The target is a YkgJ family cysteine cluster protein from Eubacteriales.

Target sequence: MLSKLLSHETCAKCRVCCGFVDDDKWEIPIFAGTDERAAAESIAPVRDIPGTESCVFDMKFNGGEIIMCPAAGEHGCTLGEKRPFDCHIWPFRVNSLEGMLVITLSPVCPSVISRPLSEILDFVNSDGFAQRLFDHAEEFPETIKPYETGYPILAIRKKAAL

Starting minibinder sequence: VSIYEKQLREYRETKLKEMKKTSSERKKFILNNKISFMKQLAELVLTKGDDTLKEPFDLMYRDFEKEQKKKQ

Predicted structure:
């Protein structure tokens, strides 16, 4: 899906999306549902998202150090195709803002930010990509995070009720 | 402890120190990218009149104003 924008080889060498600082811990990928949870548990300890079957890796932050995702390996993500939906669609996310769902672009990914915004917008609005992201977010509302100021908004779904 | 285990431990420790060293650079990189995208979006909406992007732009701008007021 993202192969039109990102190569596996480039991502395996980069690994920027697998590193988090304390200010970024809200961006940690969510393993949505029991299947994704099982994949995470096969790698490292997880922390529950209350009221759901979903989880995140239990990452221990030291106040400013970049902490690597436990699944980050020398040749890319060690989960491969079993990585969660959040990682399949990164650097895109679904956030909430003013009672709406928005698809945003993380400004962290060096490969995607080098492209014109118009090219990125064309990708998001093609091949049902935006619909898939919004549908997944509605199925697993725990994956929806608050909008982060400055993240480009690429698509909007106007919910009748949140 | 095998030589491979020692080498992997040292690699991991070195990598963690390098990433700690670049935390400030990561924040600056992110800020610059936010500014770049905002400029591109503003150009498409305000200069080129792209109506399909007006609503996303207005949302981002309202959020920015709201967050600036919280800092006052």
């Amino acid at each position: 899906m993202l192969s039109k924008l990102l190569s596996h080889e480039t991502c395996a060498k980069c690994r920027v999306c697998c590193g988090f600082v304390d200010d970024d811990k809200w961006e940690i990928p969510i393993f949505a549902g029991t299947d994704e949870r099982a994949a995470a548990e096969s790698i490292a300890p997880v922390r529950d998202i209350p009221g759901t079957e979903s989880c995140v890796f239990d990452m221990k932050f030291n106040g400013g150090e970049i902490i690597m995702c436990p699944a980050a390996g020398e040749h890319g993500c060690t989960l491969g195709e079993k990585r969660p939906f959040d990682c399949h669609i990164w650097p895109f996310r679904v956030n909430s803002l003013e009672g709406m769902l928005v698809i945003t672009l993380s400004p962290v990914c060096p490969s995607v930010i080098s492209r014109p915004l118009s090219e990125i917008l064309d990708f998001v609005n093609s091949d049902g990509f935006a619909q898939r992201l919004f549908d997944h977010a509605e199925e697993f509302p725990e994956t929806i995070k608050p909008y982060e100021t400055g993240y480009p908004i690429l698509a909007i779904r106007k919910k009748a009720a949140l | 402890v095998s030589i491979y285990e020692k080498q992997l431990r040292e690699y991991r420790e070195t990598k963690l120190k390098e990433m700690k060293k670049t935390s400030s650079e990561r924040k600056k990189f992110i800020l610059n990218n936010k500014i770049s995208f905002m400029k591109q979006l503003a150009e498409l909406v305000l200069t080129k009149g792209d109506d399909t992007l007006k609503e996303p732009f207005d949302l981002m701008y309202r959020d920015f104003e709201k967050e600036q007021k919280k800092k006052q």

All structures and binding outcomes here are predictions from modeled target–binder complexes, not measurements.

What does K34P+D63G do to the starting binder? Its K34 lies against target P107, G150 and Y151 and hydrogen-bonds to the T149 backbone, while its D63 touches target L97 and Y147 and also bonds to T149.

Prediction: Affinity is computed to be far lower, and the candidate cannot be placed reliably on the target. Both mutations remove hydrogen-bonding side chains and tend to destabilize helices, so either could be responsible.

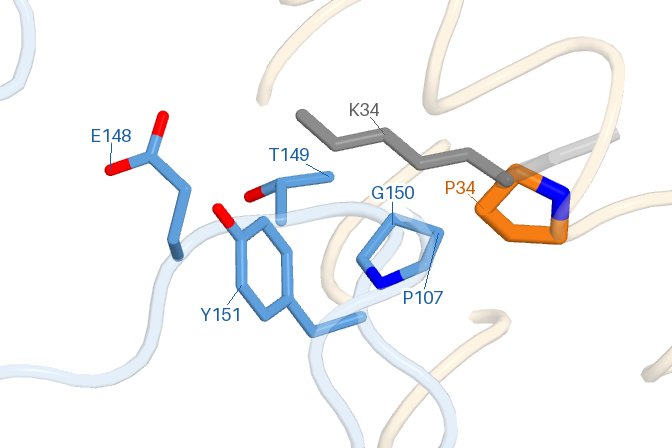
K34P near target P107, T149, G150 and Y151, with the old side chain gray, the new one orange and target residues blue. These views use one predicted model apiece and draw its polar contacts as dashes; a bond that most other predictions lack is treated as absent in the text.

How does the starting binder respond to T22S+P56M? Its loop residue T22 has no stable target contact, and P56, in its third helix, touches target I153 and I156.

Prediction: The pair is computed to be favorable and becomes the running best. Binder S22 stays out of the interface, while M56 keeps proline's partners and adds target L121 and L154. Methionine probably fills this hydrophobic patch better and suits a helix, although contacts also change elsewhere, including new ones from the binder's first helix.

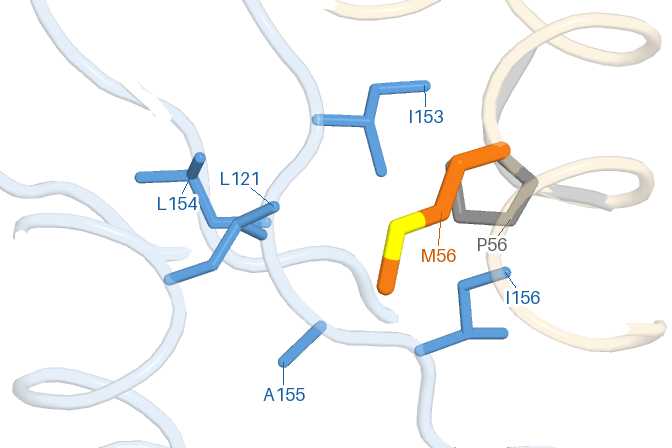
P56M among target L121, I153, L154 and I156.

With T22S+P56M carried forward, what follows from M60K+E67R? Binder M60 rests on target G150, P152 and I153, and binder E67 on target T149.

Prediction: Computed affinity decreases sharply. The lysine hydrogen-bonds to the target's G150 backbone, and the arginine to target T149 and the Y147 backbone. Position 60 no longer touches target P152 or I153, however, and the new bonds may not repay that loss.

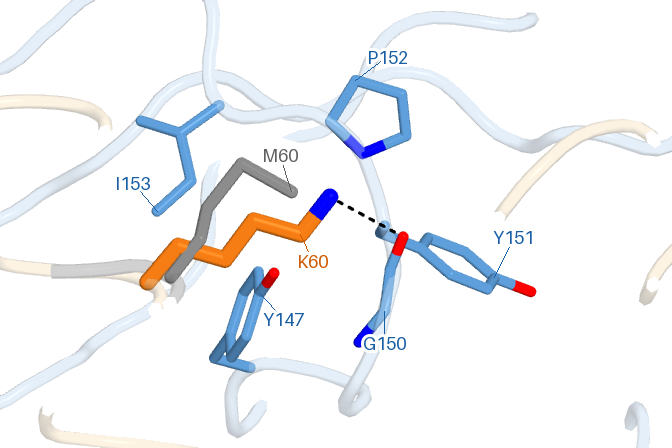
M60K beside target G150, P152 and I153.

How does N33Y+K66R compare with the running best? N33, in the binder's second helix, hydrogen-bonds to the target's P107 backbone and touches I113; binder K66 has no lasting partner.

Prediction: The mutations are expected to hurt. The tyrosine spreads over target L105, P107, I113 and P152, the arginine forms a salt bridge with target E98, and the binder shifts position. Trading a backbone hydrogen bond for bulk may be the cost.

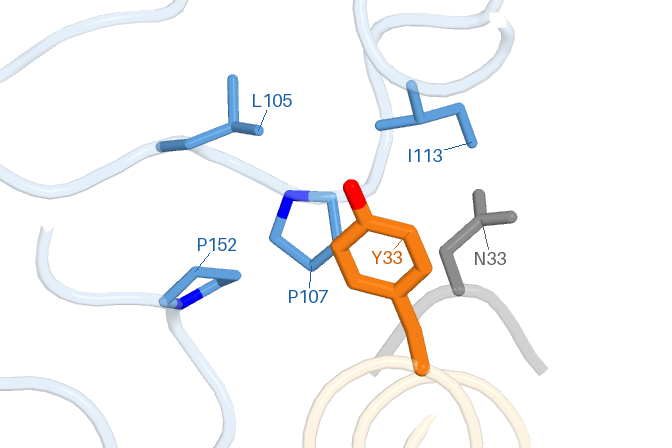
N33Y with target L105, P107, I113 and P152.

What about F29Y+E55Y? Binder F29 touches target V108, P110 and I113, while binder E55 lies against target I156 and forms a salt bridge with K158.

Prediction: Modeled affinity is about the same, so the running best stands. Binder Y29 keeps only target V108, and binder Y55 meets target M100, I156 and K158. Either the lost interactions matter little or the new packing offsets them.

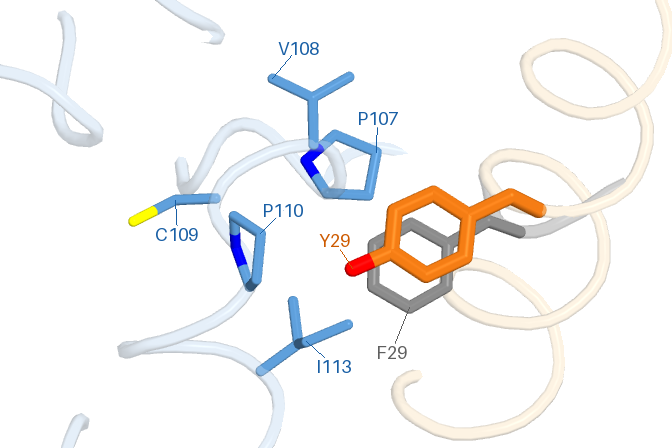
F29Y near target V108, P110 and I113.

Where does R26I+N33Y lead? Binder R26 forms a salt bridge with target D24, and binder N33 bonds to the target's P107 backbone and touches I113.

Prediction: This candidate has lower predicted affinity. The isoleucine finds no steady partner, and the tyrosine again covers target L105, P107, I113 and P152 without the hydrogen bond. Two setbacks sharing N33Y cast suspicion on it, though neither isolates it.

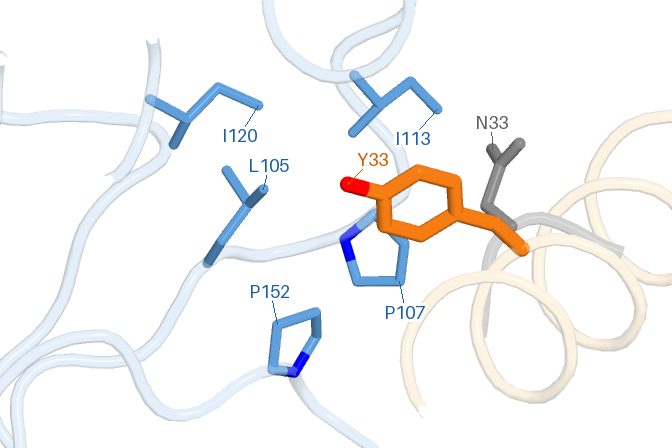
N33Y amid target L105, P107, I113, I120 and P152.

What happens with L41G+L53K? Binder L41 sits against target L117, and binder L53 only grazes target L121.

Prediction: The pair is predicted to weaken binding. The glycine hardly reaches target L117, although the lysine now lies against target L121. Removing a hydrophobic side chain and putting flexible glycine in a helix are both plausible costs.

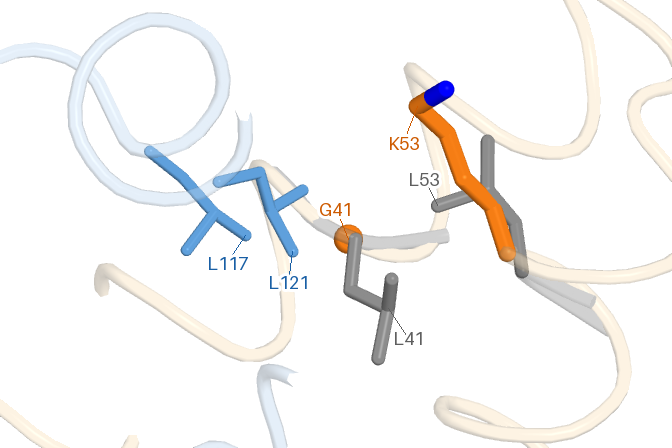
L41G+L53K opposite target L117 and L121.

How does Q40Y+R62Y fare? Binder Q40 touches target L117 and hydrogen-bonds to its backbone, and binder R62 forms a salt bridge with target E98.

Prediction: Expected affinity is lower. Each tyrosine still touches the same target residue, but the hydrogen bond and salt bridge are gone, and contacts around the binder's first helix rearrange. Aromatic packing seems a poor substitute for at least one of these polar interactions.

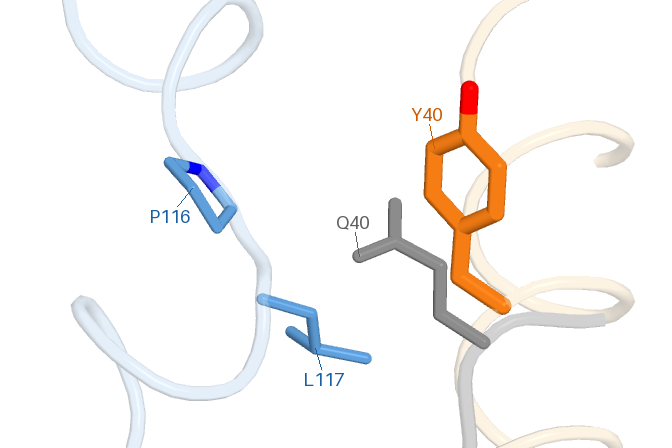
Q40Y next to target P116 and L117.

What is the effect of L44F+D63P? In the running best, L44 touches target L117, while D63 lies against target Y147 and hydrogen-bonds to T149.

Prediction: The combination is computed to be unfavorable. The phenylalanine reaches target L117, S118 and L121, but the proline only brushes target Y147 and T149. Binder L59 also loses target E98 and I153, suggesting that proline disturbs the third helix as well as removing a hydrogen bond.

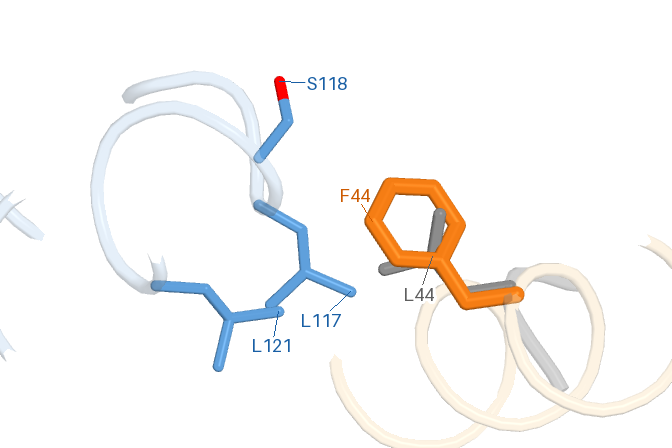
L44F alongside target L117, S118 and L121.

What does K15R+N33L bring? Binder K15 hydrogen-bonds to the backbone of target K13 and C14 and touches target R15 and M68; binder N33 bonds to the target's P107 backbone.

Prediction: Modeled affinity decreases. The arginine keeps only target C14 and M68, and the leucine touches target P107 and I113 without a hydrogen bond. Leucine is close to asparagine in size, which hints that the amide itself matters, though K15R may share the blame.

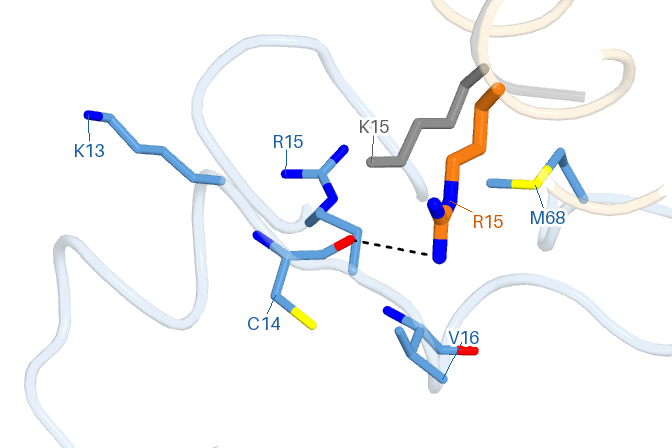
K15R facing target K13, C14, R15 and M68.

And L16V+F29V? Binder L16 contacts target I66, and binder F29 contacts target V108, P110 and I113.

Prediction: Computed affinity is essentially unchanged, and neither mutation is kept. Binder V16 touches target I66 and M68, binder V29 has no stable partner, and the salt bridge from binder R26 to target D24 disappears. Both that bridge and the ring at position 29 appear dispensable.

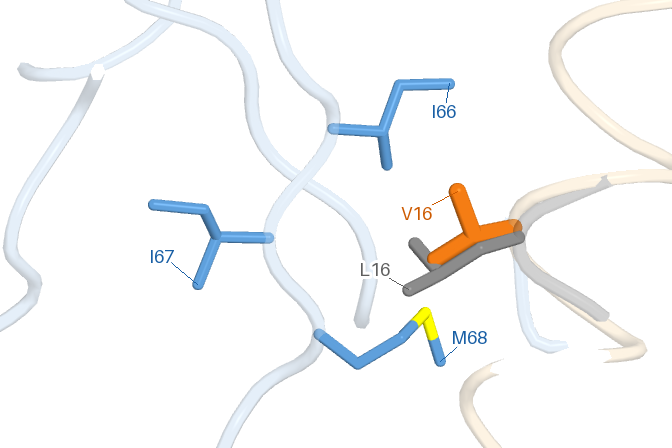
L16V by target I66, I67 and M68.

What comes of T14V+R26D? Binder T14 makes no steady target contact, and binder R26 pairs with the negative charge of target D24.

Prediction: Predicted affinity increases, making this the running best. Neither new residue holds a contact with the target. Binder K66 gains a salt bridge to target E98, while binder K15 and L16 lose contacts with target C14, M68 and I66. The contacts do not clearly explain the gain.

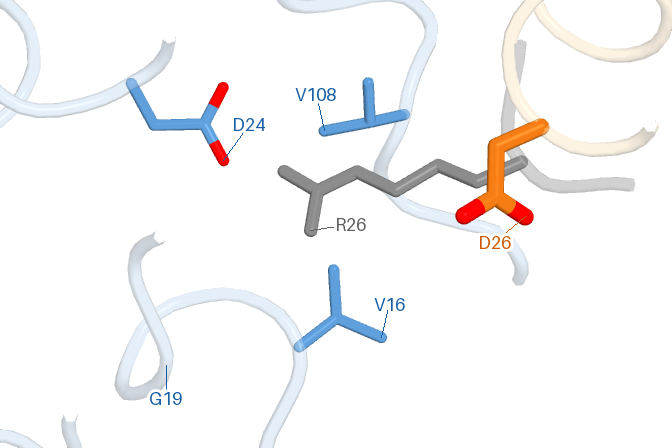
R26D with target V16, G19, D24 and V108.

On top of T14V+R26D, how does N33M+K34F perform? Binder N33 and K34 hydrogen-bond to the target backbone at P107 and T149 respectively, and the lysine also lies along target G150 and Y151.

Prediction: The pair is expected to hurt badly. The methionine touches target P107 and I113, and the phenylalanine only target G150. Neither side chain replaces the lost backbone bonds, which probably help position the second helix on these target loops.

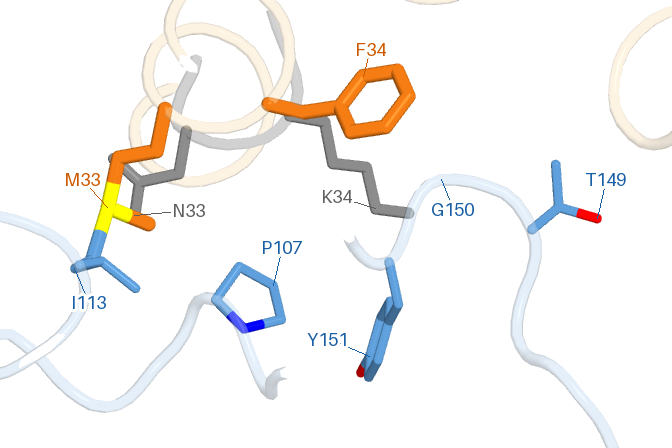
N33M+K34F near target P107, I113, T149, G150 and Y151.

What if the mutations are K34Y+E55M? Binder K34 bonds to the target's T149 backbone and touches G150 and Y151; binder E55 touches target I156 and pairs with K158.

Prediction: Computed affinity is much lower. The tyrosine rests on target G150, Y151 and P152 without the hydrogen bond, and the methionine on target I156 and K158 without the salt bridge. Since losing that bridge is tolerated in F29Y+E55Y, K34Y is the likelier cause.

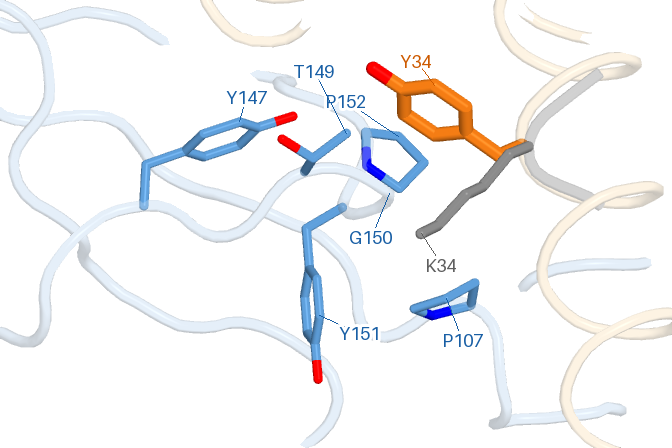
K34Y beside target T149, G150, Y151 and P152.

How does F37Y+L41I turn out? Binder F37 sits among target L105, I113, L117, I120 and P152, and binder L41 touches target L117.

Prediction: No clear change in affinity is expected, and the running best stays. The tyrosine keeps all of phenylalanine's partners, while the isoleucine only skims target L117 and I153. This hydrophobic pocket apparently accepts either aromatic ring.

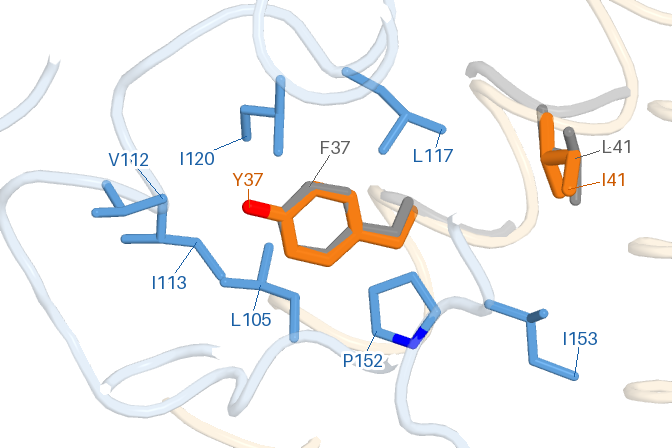
F37Y+L41I among target L105, I113, L117, I120, P152 and I153.

What results from F29H+M60S? Binder F29 now touches only target V108, and binder M60 covers target G150, P152 and I153.

Prediction: These mutations are predicted to weaken binding greatly. The histidine has no lasting contact, and the serine exchanges methionine's packing for a hydrogen bond to target Y147. Position 29 loses its contacts without evident cost in L16V+F29V, so serine's short reach is the more likely problem.

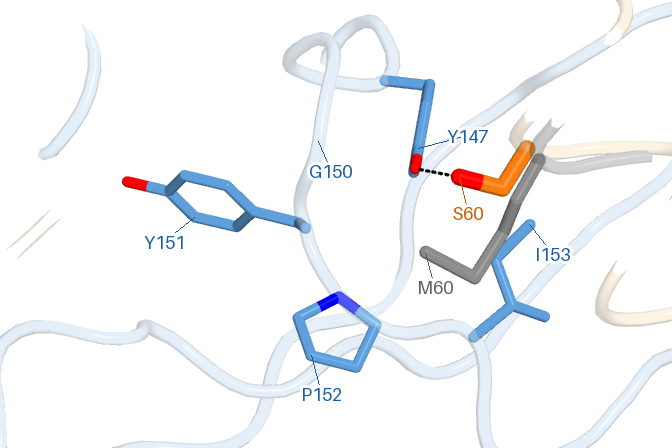
M60S near target Y147, G150, P152 and I153.

What does Y11F+M60Q do? Binder Y11 makes glancing contact with target G150, while binder M60 lies on target G150, P152 and I153.

Prediction: The candidate has higher predicted affinity and becomes the running best. The phenylalanine settles against target G150. The glutamine keeps target P152 and I153 and adds a hydrogen bond to the I153 backbone. Unlike lysine or serine, it gains a bond while preserving that packing, a plausible advantage, though Y11F may contribute too.

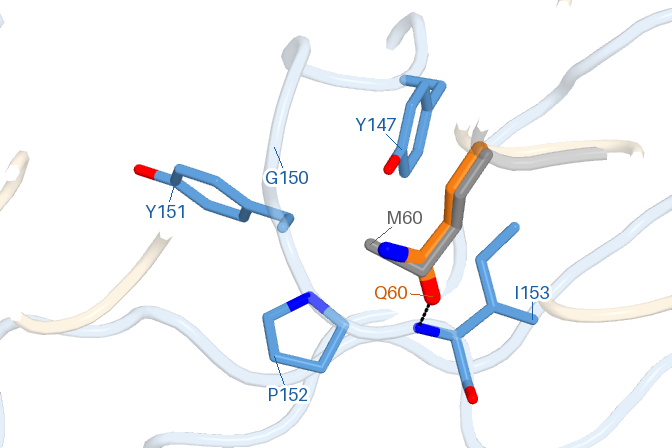
M60Q with target G150, P152 and I153.

With Y11F+M60Q in place, what about D26R+F37L? Binder D26 has no stable partner, and binder F37 occupies the pocket of target L105, I113, L117, I120 and P152.

Prediction: The pair is computed to be strongly unfavorable. The arginine restores the salt bridge to target D24, but the leucine reaches only target L105, P107 and P152, and the binder moves. An underfilled pocket is a likely reason, although reversing R26D may also cost something.

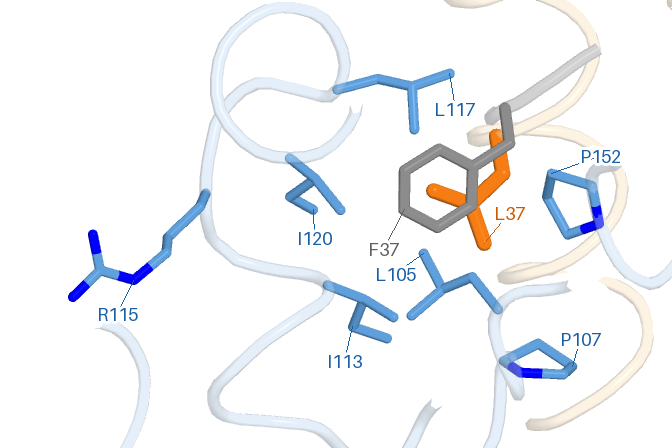
F37L amid target L105, P107, I113, L117, I120 and P152.

How does I30L+Q40F compare? Binder I30 touches target V108, and binder Q40 lies against target L117 and bonds to its backbone.

Prediction: Predicted affinity decreases steeply, and the modeled complex is too uncertain to show new contacts. Phenylalanine cannot make glutamine's hydrogen bond, echoing Q40Y, but a role for I30L cannot be excluded.

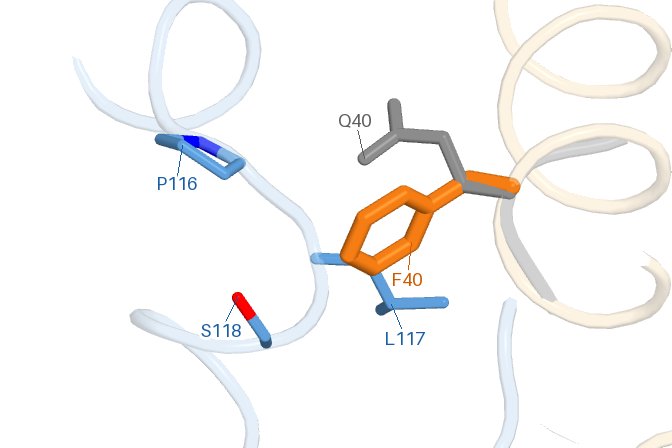
Q40F, laid onto the earlier design's pose, near target P116, L117 and S118.

The best design overall carries Y11F+T14V+T22S+R26D+P56M+M60Q. Its predicted affinity is far higher than that of the starting binder, and its interface is modeled with confidence.

Final sequence: VSIYEKQLREFREVKLKEMKKSSSEDKKFILNNKISFMKQLAELVLTKGDDTLKEMFDLQYRDFEKEQKKKQ

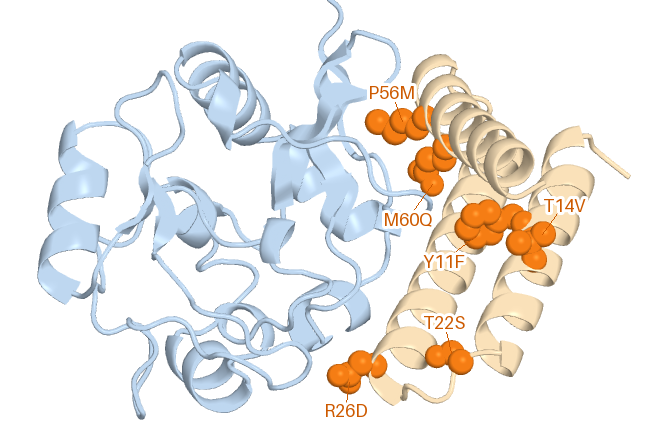
The final complex, with the target pale blue, the binder pale orange and side chains that differ from the start as orange spheres.

Against this target, the predictions favor hydrophobic packing combined with hydrogen bonds to the target's backbone, mostly from the binder's second and third helices. Because the mutations come in pairs, each position's role is an inference. The packing calls for an aromatic ring at binder position 37, in the pocket around target L105, I113 and I120, and methionine at 56, reaching target L121 and L154. Binder leucines 41 and 44 cover target L117, and leucine 59 lies against target L97, M100, I153 and I156.

The favored polar residues are binder N33, K34, Q40 and Q60, which bond to the target backbone at P107, T149, L117 and I153 respectively. Binder D63 adds a bond to target T149, and binder R62 and K66 pair with target E98. Binder positions 29 and 55 appear more forgiving, and position 26 needs no salt bridge. The predictions argue against introducing proline or glycine into the contacting helices, replacing the backbone-bonding side chains with hydrophobic or aromatic ones, shrinking the residue at 37, or giving up the packing at 60 for a hydrogen bond.